# Nanobody design against a MarR family transcriptional regulator

The starting design was a 117-residue nanobody that sat against a mostly helical surface of a MarR family transcriptional regulator from Pseudonocardiaceae. All structures and changes in binding were computed, not measured.

Target sequence: MRLPHRSPLEALYEIVTTTTRGAEPALDALGLTMPTVYVLWAIDPDEPPPTMKAISERIDSTKSNLTFTTERLVELGYLTRTEDPSNRRFRVLALTPEGREAREAALAALDAACPLRKLGRKQLDQLFALLDHTLDD

Starting nanobody sequence: EVQLVESGGGLVQPGGSLRLSCVGSGRTLSGSFNGWYRQAPGQEPEFLARIGLSDSTYYADSVKGRFTISRDLAKSTVYLQMDYLKPEDTAVYYCNAYNPKTQENAWGQGTQVTVSS

Co-folded model of the target and the binder:
Amino acid sequence: MRLPHRSPLEALYEIVTTTTRGAEPALDALGLTMPTVYVLWAIDPDEPPPTMKAISERIDSTKSNLTFTTERLVELGYLTRTEDPSNRRFRVLALTPEGREAREAALAALDAACPLRKLGRKQLDQLFALLDHTLDD
Amino acid sequence: EVQLVESGGGLVQPGGSLRLSCVGSGRTLSGSFNGWYRQAPGQEPEFLARIGLSDSTYYADSVKGRFTISRDLAKSTVYLQMDYLKPEDTAVYYCNAYNPKTQENAWGQGTQVTVSS
Repeated sequence: MRLPHRSPLEALYEIVTTTTRGAEPALDALGLTMPTVYVLWAIDPDEPPPTMKAISERIDSTKSNLTFTTERLVELGYLTRTEDPSNRRFRVLALTPEGREAREAALAALDAACPLRKLGRKQLDQLFALLDHTLDD
Repeated sequence: EVQLVESGGGLVQPGGSLRLSCVGSGRTLSGSFNGWYRQAPGQEPEFLARIGLSDSTYYADSVKGRFTISRDLAKSTVYLQMDYLKPEDTAVYYCNAYNPKTQENAWGQGTQVTVSS
């Protein structure tokens, strides 16, 4: 039996799965799963509340999956779903004050569980530059 | 660190009511999400109820309308009012406190609730 080879792709998958697994206790305490976290993550708290269509495009989600996860977030008290003031046919997703706290806590828990925190500042800057290059071309 | 102690469990007949208490010590429960969970022997833990930073509440479908979570921060106490109890509610009940700023996640040792004729 040979030891498995480690490639950049395998390392990325291991980092993601380690991060999500390590954050699970915090996410559970908040009532969150990764699908609901992706919705919260895709909402920029510094912009006007986005439409459901905008969020669907940001996270590449089906309409039915986004409706389900959004309903859970509304039930949890983290989002409100209201009509777009400029177009009554569209709905926008707004973070509640508690939703902002939950979003911040979920992202902090993921960051704390992420193995990349073992890297120093210069190493992280170099890594980001490489990753950003691959995502922007 | 916060220490949590549940109480108020016991034996109750079907259709009856119980009120569980969870007292925190060491740190204030202010700034924490609080939750109630239960586990029956041989089963996975089940989420029941959560009360958030602004006292908003959320319930699992299995207990919605029968259970009510509340808290009194001055007494560092979280409550679970359980009404219309059924035999399937028999379990050990645990309270939880999660502080999102410190990431502290604390659990009680549990209290037994038994619903039987």

Residues were numbered sequentially along each chain, not by an antibody scheme. In the binder's CDR2, Leu53, Ser54 and Ser56 hydrogen-bonded to target Glu98, while Arg50 reached the backbone of target Asp28 and Ala29, and Tyr58 lay against target Glu75 and Leu76. Phe33 of CDR1 and Tyr98 of CDR3 met the surface around target Leu30, and framework Tyr37 hydrogen-bonded to the backbone of target Asp28. Each candidate was made from the best design so far, called the reference, and compared with it.

Candidate 1. Under Arg50Gly/Leu53Glu, predicted affinity fell sharply. Arg50 had supplied its hydrogen bonds and rested on target Ala29 and Leu30, while Leu53 had leaned on target Glu98 and Glu101. The candidate could not be placed reliably on the target. Glycine removed the arginine side chain and glutamate may have been repelled by the acidic patch, but the two effects could not be separated.

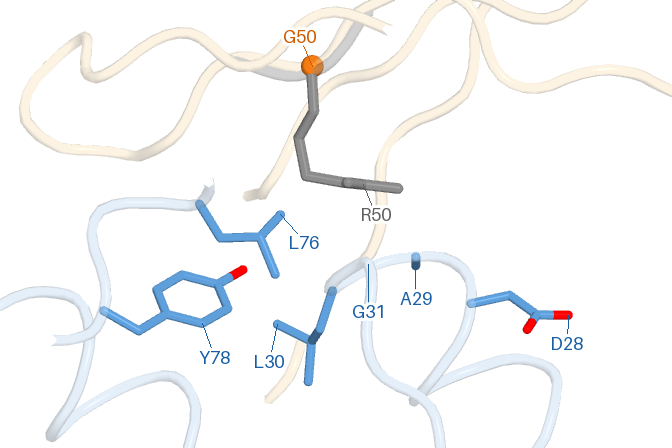
Arg50Gly, overlaid on the reference pose near target Asp28, Ala29 and Leu30, with the old side chain in gray, the new residue in orange and the target's residues in blue. In every panel, a dashed line is a polar contact in that particular model; only those that persist from model to model count as bonds in the text.

Candidate 2. With Tyr98Glu, the binder was predicted to hold the target far less firmly. The tyrosine had covered target Ala26, Ala29 and Leu30, and no dependable binding arrangement emerged without it. A charged carboxylate was probably a poor substitute for a broad ring on this nonpolar patch.

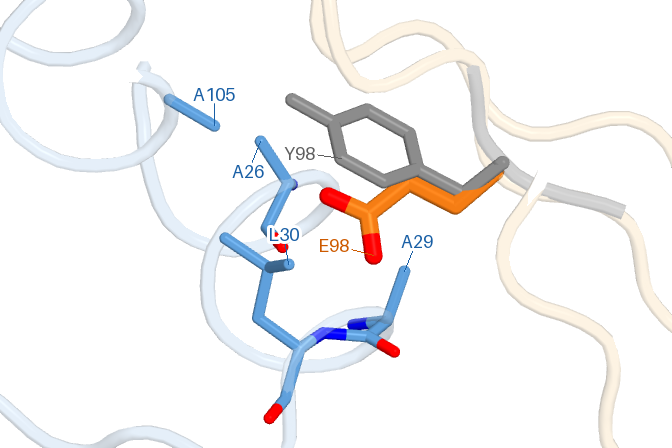
Tyr98Glu, overlaid on the reference pose beside target Ala26, Ala29, Leu30 and Ala105.

Candidate 3. The model suggested that Leu53Lys left affinity much lower than before. Leucine had lain against target Glu98 and Glu101, with its backbone bonded to Glu98. Although lysine offered a complementary charge, the binder's placement became uncertain. The position may have needed a compact hydrocarbon against the glutamates' carbon stems more than a salt bridge.

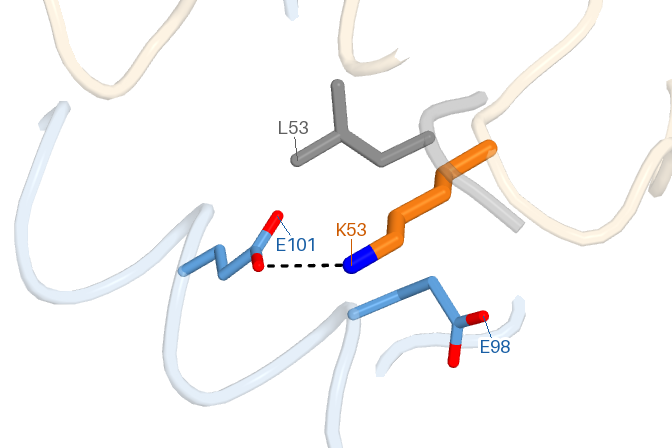
Leu53Lys beside target Glu98 and Glu101.

Candidate 4. The binder with Tyr58Leu/Tyr98Arg was a far weaker predicted hit than the reference. It gave up the ring against target Glu75 and Leu76 and the ring over target Ala26, Ala29 and Leu30, and its new contacts could not be established. Arginine seemed ill suited to the nonpolar patch, but either replacement could have caused the loss.

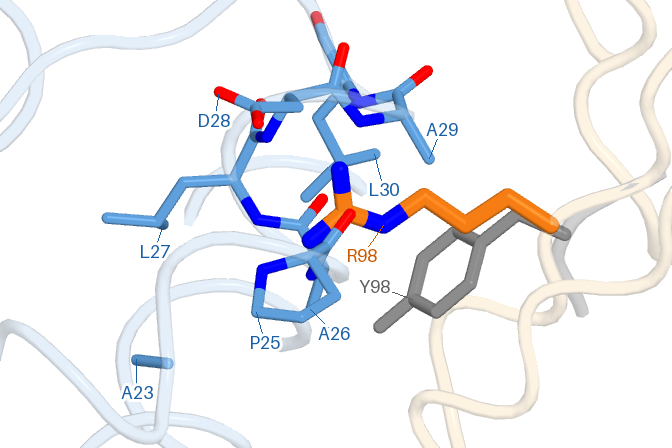
Tyr98Arg, overlaid on the reference pose near target Pro25, Ala26, Ala29 and Leu30.

Candidate 5. Under Tyr58Leu alone, computed affinity dropped steeply, again without a trustworthy complex. This replacement was therefore enough to damage the starting design. Branched leucine may have fitted badly where the flat ring had met target Glu75 and Leu76. The starting design remained the reference.

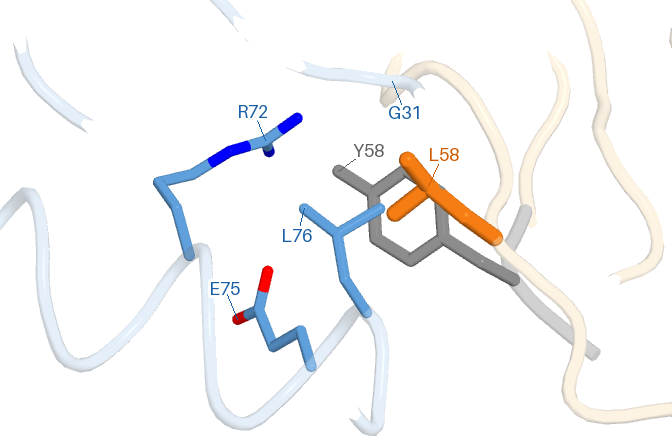
Tyr58Leu beside target Gly31, Arg72, Glu75 and Leu76.

Candidate 6. With Gln103Phe, the binder's modelled grip was much looser. This CDR3 glutamine had only grazed target Ala26, Ala105, Ala108 and Ala109. An aromatic ring might have been expected to suit these alanines, yet no reliable placement was found. The light original contacts did not explain so large a loss, though crowding was possible.

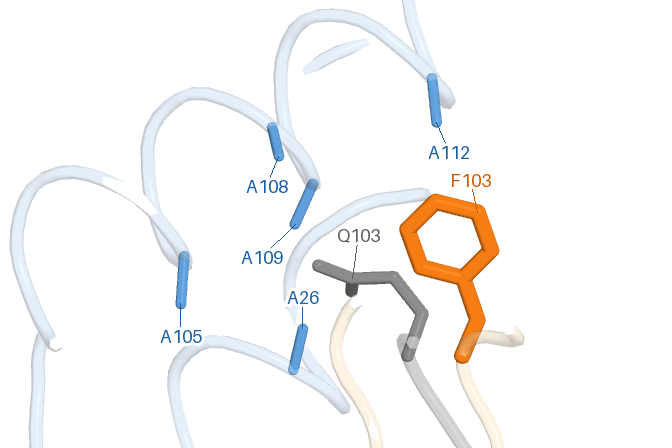
Gln103Phe among target Ala26, Ala105, Ala108, Ala109 and Ala112.

Candidate 7. The model suggested that Ser54His left affinity higher than before. Serine's side-chain hydrogen bond to target Glu98 was lost, but histidine kept the backbone bond and settled against target Pro97 and Glu98. The backbones of binder Asp55 and Ser56 also gained bonds to Glu98, and binder Phe33 reached target Ala102. The ring appeared to seat the loop more snugly, and this candidate became the reference.

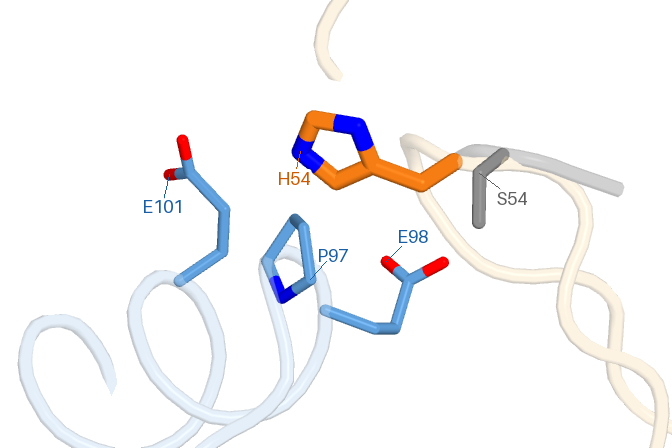
Ser54His beside target Pro97, Glu98 and Glu101.

Candidate 8. The binder with Tyr58Ala was predicted to be a hit comparable to the reference, and was not adopted. Tyr58 by now hydrogen-bonded to target Arg72 as well as touching Glu75 and Leu76, whereas alanine kept only the Leu76 contact. The ring was thus dispensable in this design. Leucine's earlier failure might have reflected its shape, or a greater dependence on the tyrosine before His54 was present.

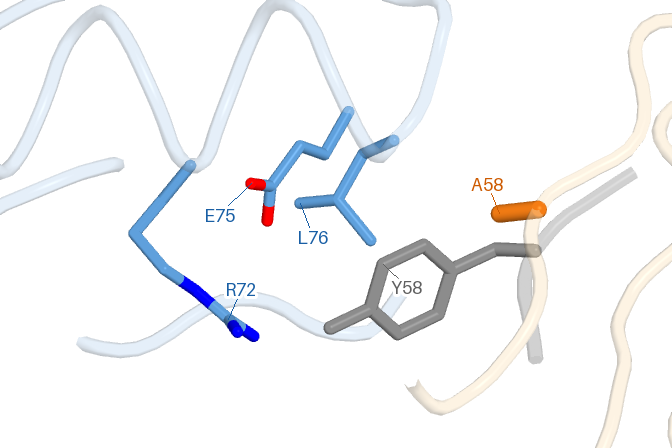
Tyr58Ala beside target Arg72, Glu75 and Leu76.

Candidate 9. Under Tyr98Ile, predicted affinity went down by a large margin. Tyrosine had spanned target Ala26, Ala29 and Leu30, while the isoleucine candidate had no well-defined position on the target. Since a nonpolar replacement failed as the charged ones had, the patch probably needed the ring's reach and flat face as well as hydrophobicity.

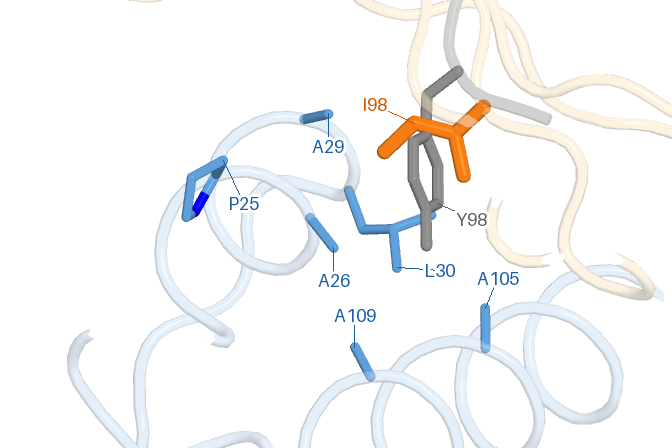
Tyr98Ile near target Ala26, Ala29, Leu30 and Ala105.

Candidate 10. With Phe33His, the binder was expected to hold the target much less firmly. Phenylalanine had nestled among target Leu30, Tyr78, Glu98 and Ala102, bridging separate stretches of the chain. Histidine gave no convincing complex, perhaps because its smaller, more polar ring was costly to bury there.

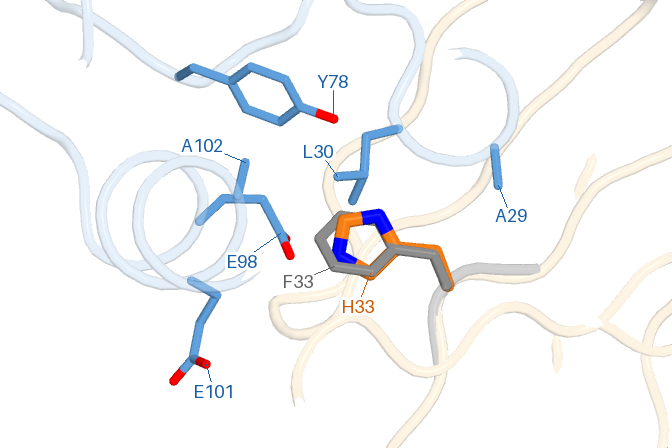
Phe33His, overlaid on the reference pose among target Leu30, Tyr78, Glu98 and Ala102.

Candidate 11. The model indicated that Asn34His/Leu53Ile raised affinity. Binder position 34 made no lasting target contact before or after. Ile53 kept leucine's backbone bond to target Glu98 and its contact with Glu101, which binder Phe33 now touched too. A subtle adjustment of the loops was plausible, but neither replacement could be credited alone. Both were carried into the new reference.

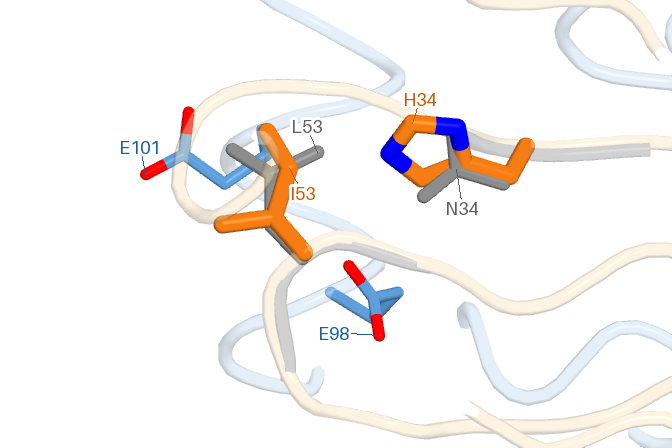
Asn34His/Leu53Ile, shown with target Glu98 and Glu101.

Candidate 12. The binder with Phe33Tyr/Ser56Asp was a much weaker computed hit than the reference, and its contacts were unresolved. Phe33 had sat among target Leu30, Tyr78, Glu98, Glu101 and Ala102, while Ser56 had bonded to Glu98 through both backbone and side chain. The added hydroxyl may have crowded the ring's site, the aspartate may have repelled Glu98, or both.

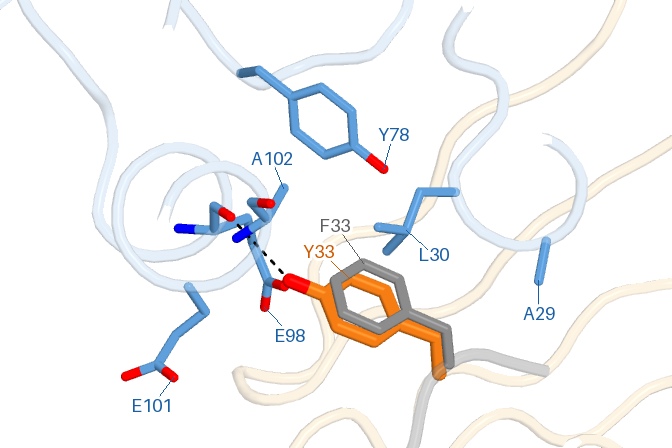
Phe33Tyr among target Leu30, Tyr78, Glu98, Glu101 and Ala102.

Candidate 13. Under Asp55Asn, predicted affinity held about steady. Both residues bonded to target Glu98 through the backbone, which probably explained why removing the side-chain charge mattered little. The reference kept Asp55.

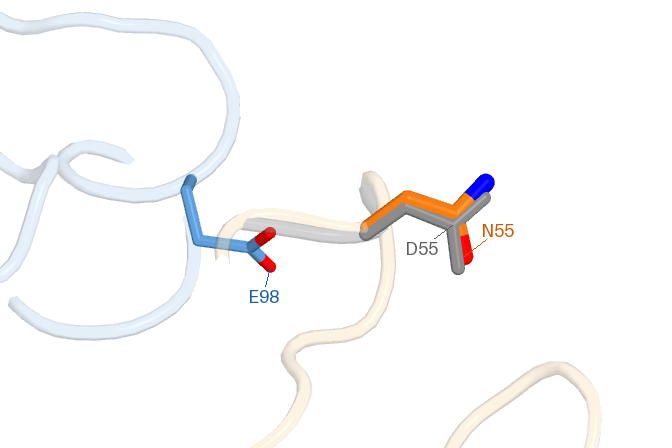
Asp55Asn beside target Glu98.

Candidate 14. With Gln103Asn, the modelled binder held the target about as firmly. Glutamine had brushed target Ala108, and the shorter asparagine brushed target Ala26 and Ala109 instead. Trading such marginal contacts apparently made little difference, and Gln103 stayed.

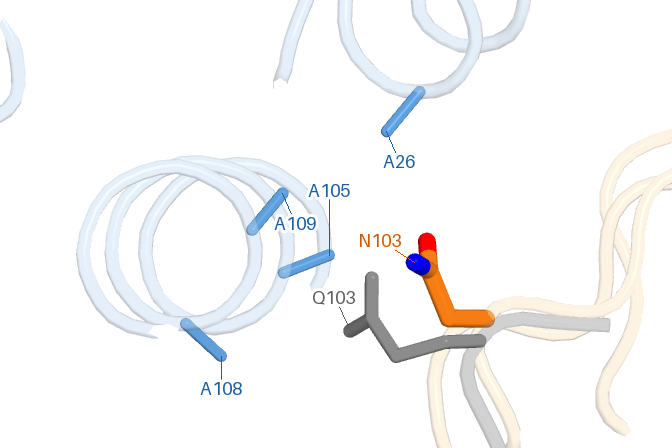
Gln103Asn near target Ala26, Ala105, Ala108 and Ala109.

Candidate 15. The model suggested that Pro100Ala left affinity higher than before. Proline had pressed against target Ala105, which alanine only skimmed, but binder Gln103 gained a hydrogen bond to the backbone of target Ala108. Removing proline's constraint may have let CDR3 shift to make that bond. The replacement was kept.

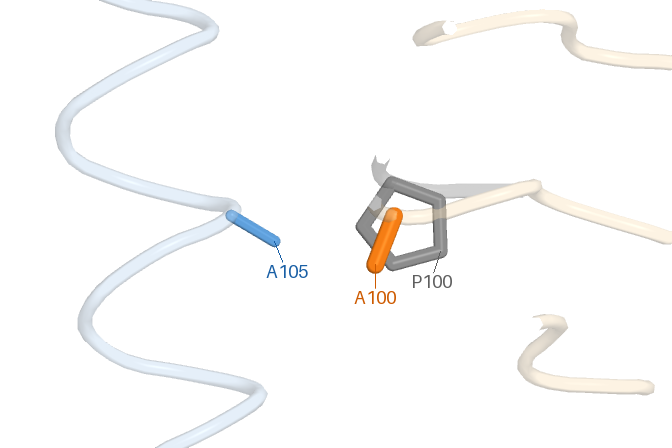
Pro100Ala beside target Ala105.

The best design overall was candidate 15, which carried Asn34His/Leu53Ile/Ser54His/Pro100Ala. It was predicted to bind far better than the starting design, with a confidently modelled interface.

Final nanobody sequence: EVQLVESGGGLVQPGGSLRLSCVGSGRTLSGSFHGWYRQAPGQEPEFLARIGIHDSTYYADSVKGRFTISRDLAKSTVYLQMDYLKPEDTAVYYCNAYNAKTQENAWGQGTQVTVSS

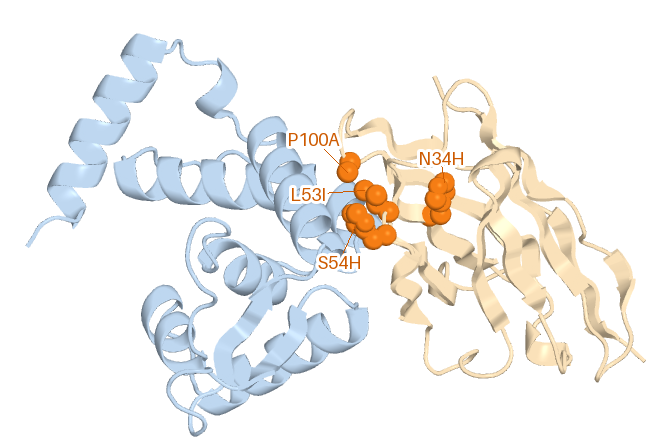
The whole final complex, with the target in pale blue, the binder in pale orange and the side chains that differ from the start as orange spheres.

Taken together, the predictions favored a binder that covered the nonpolar surface around target Leu30 with Phe33 and Tyr98, and wrapped target Glu98 in backbone hydrogen bonds from residues 53 to 56. That loop did best with a branched nonpolar residue at 53, histidine at 54 and serine at 56, while 55 accepted aspartate or asparagine. Binder Arg50 kept its bonds to the backbone of target Asp28 and Ala29, although, like Ser56, it was never replaced alone. In CDR3, the predictions preferred alanine to proline at 100 and an amide side chain at 103. Binder position 58 tolerated alanine as well as tyrosine in the presence of His54.

The predictions argued against histidine at binder position 33, lysine at 53, leucine at 58, glutamate or isoleucine at 98, and phenylalanine at 103. Tyrosine at 33, glycine at 50, arginine at 98 and acidic residues at 53 or 56 were also suspect, but fared badly in paired replacements and were never tested singly.